Student: The target is nucleoredoxin-like protein 2 isoform X2 from Dinothrombium tinctorium, or possibly one domain of it: MDLIENIQLVRKDGTQVSSSEVFSKQLIGFYFGAGWCAPCRIFTTLLADAYNQIKRDGHEFEIIYVSSDQNVQKFQSYFSELHGDWLAIPFRHEAIKALRQRFRIKGVPVLVIIRTDGTVITDEGRADIQAKGVHAFEHWISQAK

The starting design is a 78-residue minibinder: QSSSLEELMRKLMKLYREFEQSDEYHYSNFIFIDDDDDDDDDYYDEEEKEERKKKNREYLREVMRNLLQRQKDIRANQ

Backbone model:
Amino acid sequence: MDLIENIQLVRKDGTQVSSSEVFSKQLIGFYFGAGWCAPCRIFTTLLADAYNQIKRDGHEFEIIYVSSDQNVQKFQSYFSELHGDWLAIPFRHEAIKALRQRFRIKGVPVLVIIRTDGTVITDEGRADIQAKGVHAFEHWISQAK
Amino acid sequence: QSSSLEELMRKLMKLYREFEQSDEYHYSNFIFIDDDDDDDDDYYDEEEKEERKKKNREYLREVMRNLLQRQKDIRANQ
């Protein structure tokens, strides 16, 4: 949680959102990905569909994209093209490497689901989304109790 | 919903066509990213690239089968 404190997160349209707004959510998903990664583009499409349904159901859920894109133009293109209306860490912000180290990220795509107090619910959120779609959120909430 | 699933499948088929037409994507299901262990060789030869591309196509087929089964299950519950 300290790793994203005082960061201005970005939306697809480039507007900024204080990381403090994320701490009001019930669950947060850190999505580690990259646009050069074909499995990531497939997973991003599934995740965006599930995310839209989760939000339509009124759930307090936010995704923060943690980019391994090669340059800012590829980051912006990928984020605007395929991602849902969630948030991202600014391109090459120091928090990206810190988050990879904190969650032991060795590859992409990975989705880590946490409570706002920093407790990890699962580091297999990709598998949950692929198997359960929108119902992944209910599954994660049941584990958070 | 049925129409939401159709839109999702259409988006995935668009990605499939893009993958077949481009060499700029890395096709592995799980890709090690740069870390502090001096792993600086992320280039793959053409044979390894084709094997990874094949694995990605298999992954996409599995995803599409699961979505089609989900659509079939929705119709059976009507």

Where do they meet?

Tutor: The binder's first helix lies against target Ala38, Arg41, Ile42, Thr45, Leu46 and Asp49. Its second helix meets Pro39, Ile42, Leu46 and Gln130, and the loop between them reaches target Trp36, Arg100, Lys106 and Gly107. All structures and binding effects here are computed estimates that only experiments could confirm.

Student: What does Asp40Glu do in the binder's loop?

Tutor: No change is predicted. Neither acidic side chain keeps hold of the target, so the extra length seems to offer nothing. The starting design stays as the parent sequence, the best so far, on which each mutant is built.

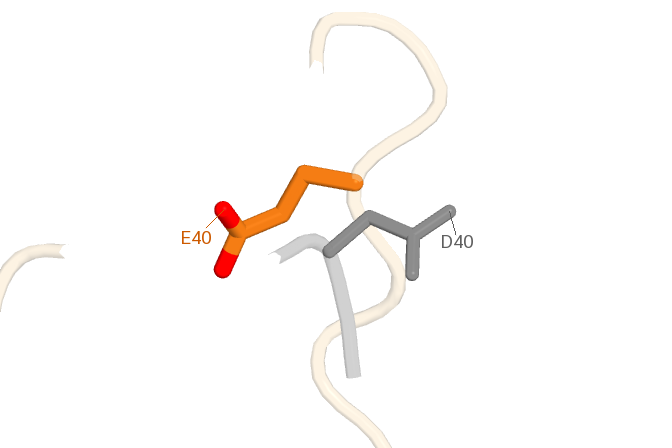
Asp40Glu, with the old side chain gray and the new one orange; target residues, blue in these close-ups, are too distant to appear. In every panel, a dashed line is a polar contact in that particular model; the text counts only contacts that most of the models share.

Student: And Leu15Met, Ser28Ile and Tyr59Ser together?

Tutor: This mutant is level with the parent sequence in silico. In the first helix, Met15 extends beyond target Arg41 to Ile42 and Leu82, while the loop's Ile28 meets Trp36. In the second helix, Ser59 gives up tyrosine's contacts with target Pro39, Ile42 and Gln130. These effects may cancel.

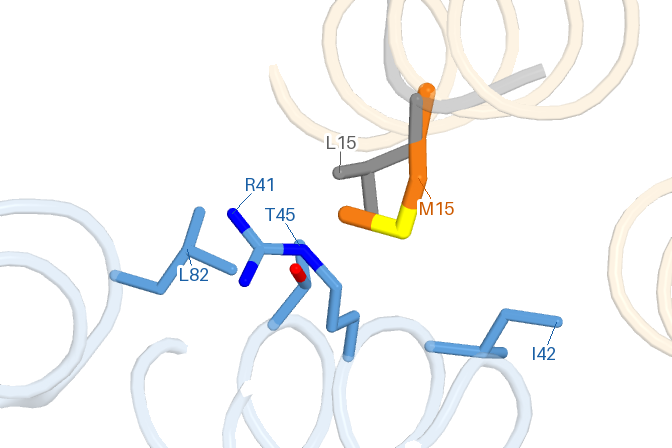
Leu15Met with target Arg41, Ile42, Thr45 and Leu82.

Student: What about Leu8Phe in the first helix?

Tutor: It is expected to hurt. Leucine fits against target Thr45, Leu46 and Asp49, whereas the phenylalanine mutant cannot be placed reliably. A rigid ring may be too bulky here, though the uncertain structure leaves that open.

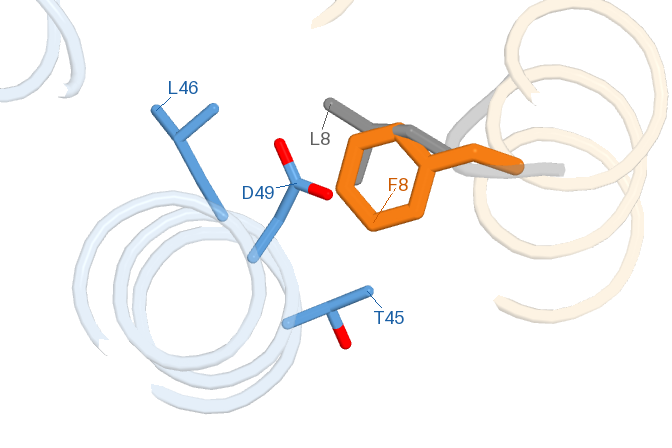
Leu8Phe with target Thr45, Leu46 and Asp49.

Student: How does Tyr27Ile fare?

Tutor: Predicted binding is about the same. The loop's tyrosine rests on target Ala38, and isoleucine only grazes Ala38 and Pro39, so the ring appears dispensable.

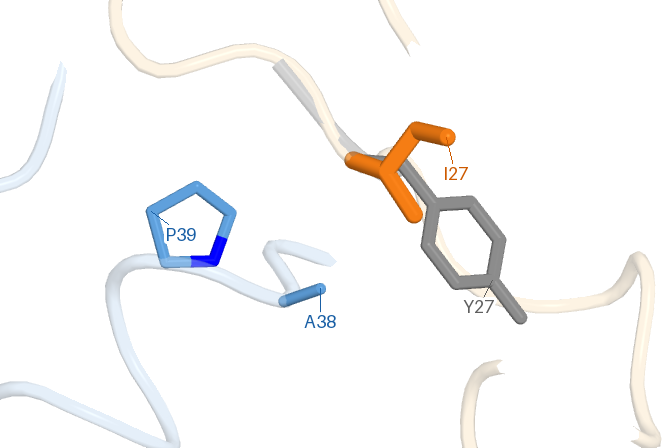
Tyr27Ile with target Ala38 and Pro39.

Student: Suppose we combine Ser4Val and Tyr25Leu.

Tutor: Neither a gain nor a loss is predicted. Binder position 4 only brushes target Asp49 either way. In the loop, Leu25 still covers target Trp36, as a nonpolar side chain can, while trading Arg41 for Ala38. Binder Asp34 gains a salt bridge to target Arg100, with no evident net benefit.

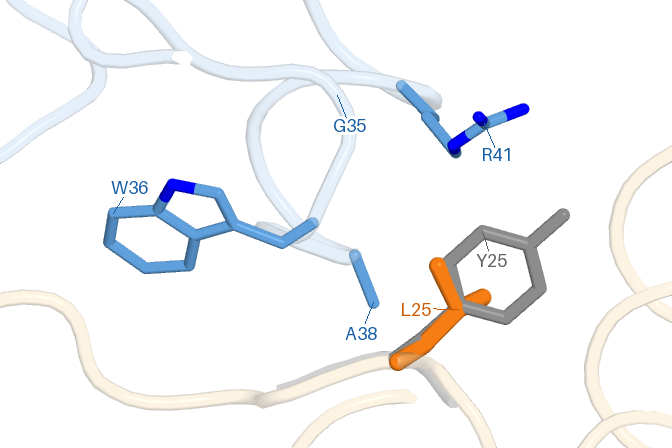
Tyr25Leu with target Gly35, Trp36, Ala38 and Arg41.

Student: And Asn29Leu with Phe30Ile, also in the loop?

Tutor: The pair is expected to make little difference. Position 29 stays marginal, and Ile30 loses the ring's contact with target Lys106 and Gly107. That contact may matter little, or a new hydrogen bond from binder Glu62 to target Gln130 may offset it.

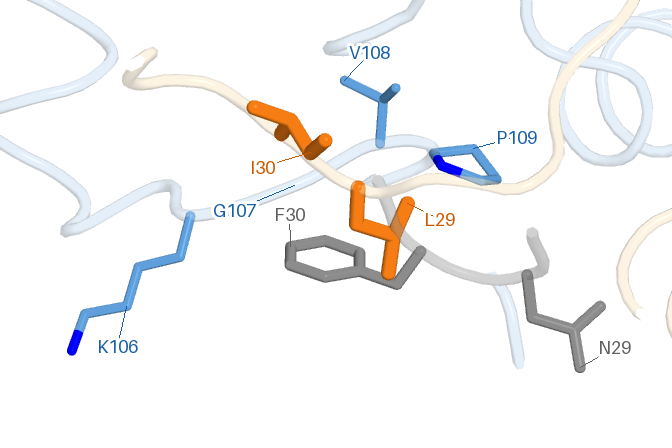
Asn29Leu and Phe30Ile with target Lys106, Gly107, Val108 and Pro109.

Student: What happens with Ile31Pro?

Tutor: It is predicted to boost binding, and this mutant becomes the parent sequence. The contacts don't explain why: isoleucine lies against target Trp36 and Cys37, while proline has no lasting partner. Proline restricts the backbone, so it might favor a useful loop shape.

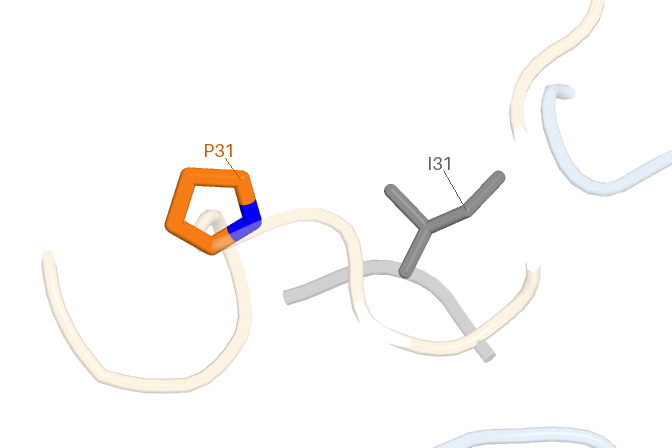
Ile31Pro, with no target residue near enough to draw.

Student: What do Phe32Tyr and Leu60Phe bring?

Tutor: A predicted gain, and both are carried forward. In the second helix, Phe60 meets target Ile42 as leucine does, but offers it a broader nonpolar face. The loop's position 32 goes from no stable contact to skimming target Trp36. Either replacement could be responsible.

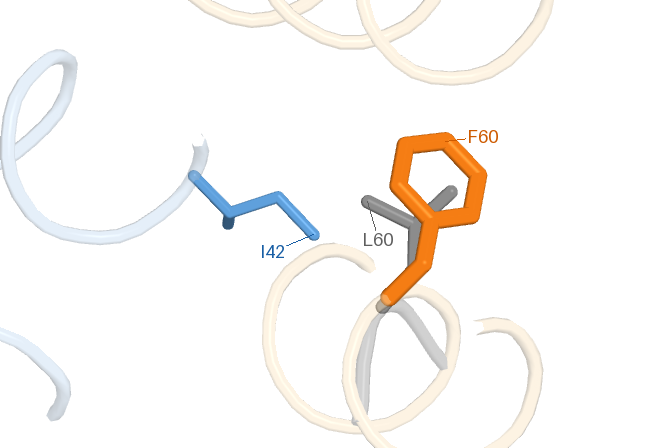
Leu60Phe with target Ile42.

Student: How about Ser4Val, Tyr25Arg and Arg70Gly?

Tutor: That mutant underperforms badly in silico. Arg25 loses tyrosine's contacts with target Trp36 and Arg41, perhaps repelled by the latter's positive charge. Gly70 removes a hydrogen bond to the backbone of target Gln130 and could loosen the second helix. Val4 appears in an earlier neutral mutant, making it the least likely cause.

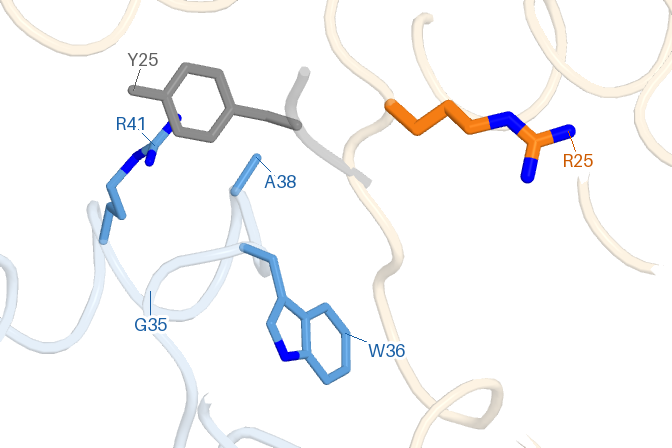
Tyr25Arg with target Gly35, Trp36, Ala38 and Arg41.

Student: And Pro31Ala with Phe60Trp?

Tutor: A large loss is predicted. Ala31 gains contact with target Trp36 and Cys37 and a backbone hydrogen bond to Val108, while Trp60 reaches Pro39 as well as Ile42. But the binder shifts, and its Phe19 and Tyr25 leave target Arg41. A freer loop or an oversized ring could be the cause.

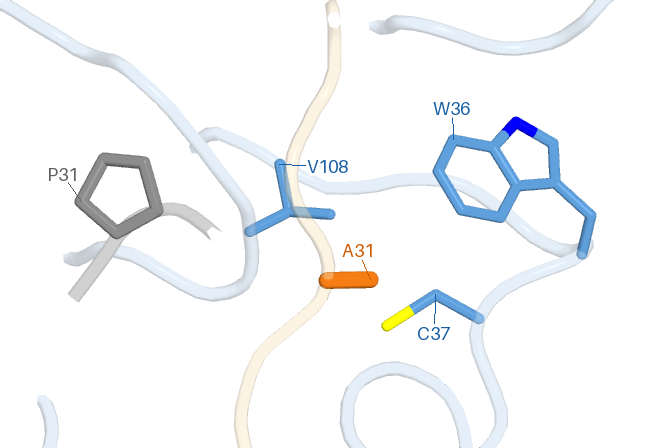
Pro31Ala with target Trp36, Cys37 and Val108.

Student: What of Phe30Leu, Tyr59His and Arg70Gln?

Tutor: Together they are predicted to diminish binding. Leu30 swaps target Lys106 and Gly107 for Trp36. The smaller His59 loses tyrosine's packing on target Pro39 and Ile42, and neither it nor Gln70 keeps its hydrogen bond to Gln130. An earlier mutant tolerates losing Tyr59, so the combined retreat from Gln130 may be what matters.

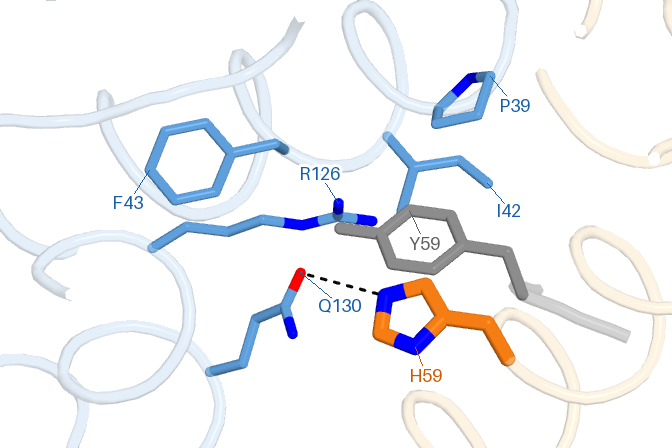
Tyr59His with target Pro39, Ile42, Phe43, Arg126 and Gln130.

Student: Next come Leu15Val, Phe30Tyr and Asn66Leu.

Tutor: This mutant outperforms the parent sequence in silico and takes its place. Val15 keeps target Arg41 but leaves Ile42, and Tyr30 only brushes Lys106 and Gly107. In the second helix, Leu66 settles against target Gln130, which asparagine hardly reaches. Covering glutamine's carbon chain is a plausible benefit, but no replacement is isolated.

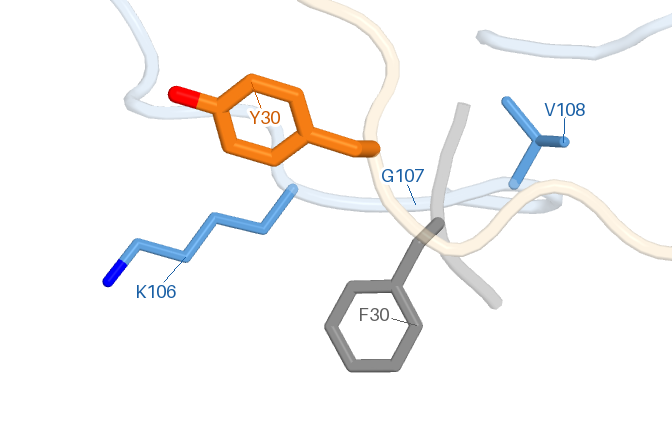
Phe30Tyr with target Lys106, Gly107 and Val108.

Student: What if Tyr32Phe restores the original residue there?

Tutor: Binding is expected to stay much the same, so tyrosine remains. Both rings lie on target Arg100, and phenylalanine adds Ile105 and Lys106. The hydroxyl seems unnecessary, which hints that Phe60 supplies the earlier gain.

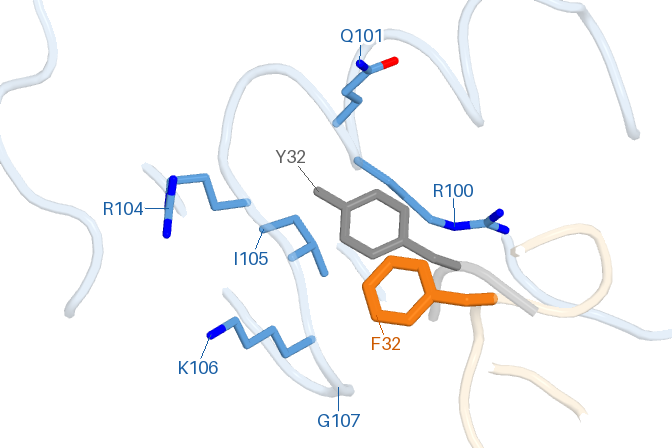
Tyr32Phe with target Arg100, Ile105, Lys106 and Gly107.

Student: And Pro31Trp, Leu66Ser and Leu67Tyr?

Tutor: They are expected to hurt severely. Trp31 only skims target Lys106 and lacks proline's backbone restraint. Little Ser66 gives up most of the contact with target Gln130, and Tyr67 loses leucine's nonpolar pairing with target Leu46. Both the loop and the second helix may suffer.

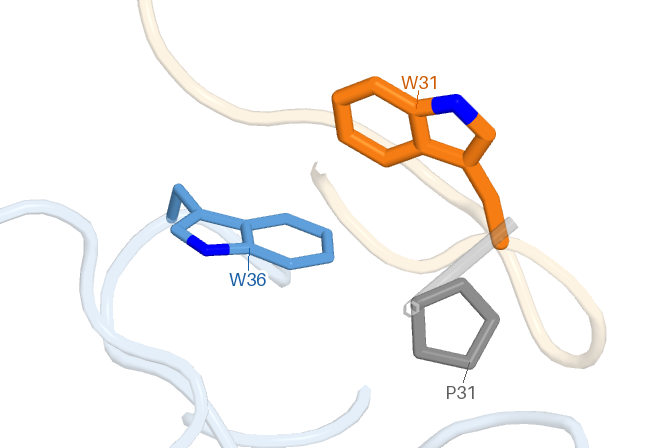
Pro31Trp with target Trp36.

Student: How do Tyr25Gln, Asn29His and Leu66Gln compare?

Tutor: They roughly tie with the parent sequence in silico and are not kept. Gln25 leaves target Trp36 and Arg41, and His29 has no lasting partner. Gln66 still lies against target Gln130 and adds a hydrogen bond, so a long polar side chain seems acceptable there. The binder shifts, and its Phe19 picks up target Trp36, possibly compensating for Tyr25.

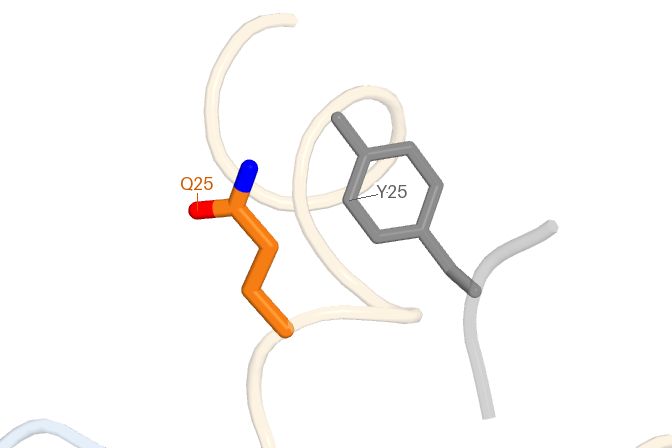
Tyr25Gln, with no target residue within drawing range.

Student: What about Ser4Ala, Val15Tyr and Phe60Glu?

Tutor: The result is a predicted loss. Ala4 remains peripheral, and Tyr15 reaches past target Arg41 to Tyr78, Glu81 and Leu82. Glu60 leaves target Ile42 for Ala38, and its charge is a poor match for that nonpolar patch. The binder also shifts, bringing its Lys11 near the like-charged target Lys12. Any of this could contribute.

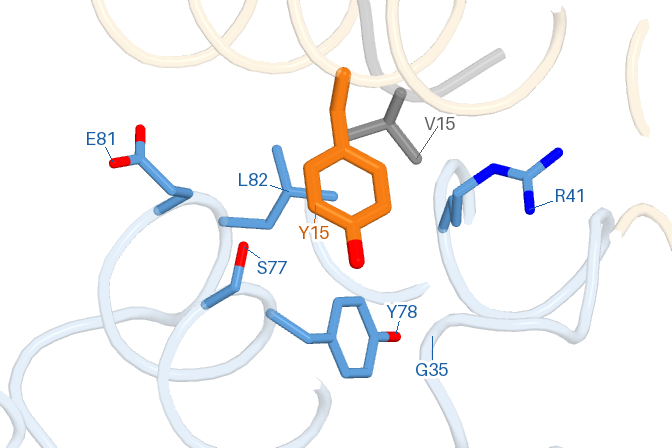
Val15Tyr with target Arg41, Tyr78, Glu81 and Leu82.

Student: Which design is best overall?

Tutor: The one carrying Leu15Val, Phe30Tyr, Ile31Pro, Phe32Tyr, Leu60Phe and Asn66Leu. It far outperforms the starting design in silico, and its interface is modelled with confidence: QSSSLEELMRKLMKVYREFEQSDEYHYSNYPYIDDDDDDDDDYYDEEEKEERKKKNREYFREVMRLLLQRQKDIRANQ

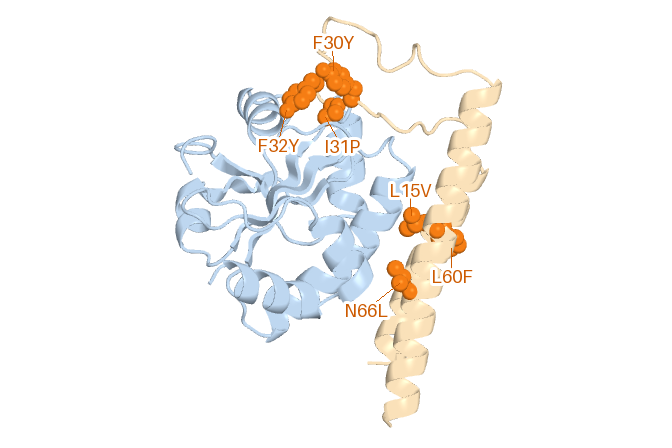
The final complex, with the target pale blue, the binder pale orange and side chains that differ from the start as orange spheres.

Student: So what does this target want from a binder?

Tutor: The predictions favor nonpolar cover over target Ala38, Pro39, Ile42, Thr45 and Leu46, supplied by binder Leu8, Leu12, Phe19, Tyr59, Phe60, Val63 and Leu67. Beside target Gln130, they favor leucine or glutamine at binder position 66, with Tyr59 and Arg70 providing hydrogen bonds. In the loop they favor proline at 31, while positions 25, 27, 29, 30 and 32 tolerate some variety.

The clearest thing to avoid is phenylalanine at binder position 8. On evidence from combined replacements only, the predictions also disfavor tryptophan or glutamate at 60, arginine at 25, serine at 66, tyrosine at 15 or 67, and giving up Pro31 or Arg70.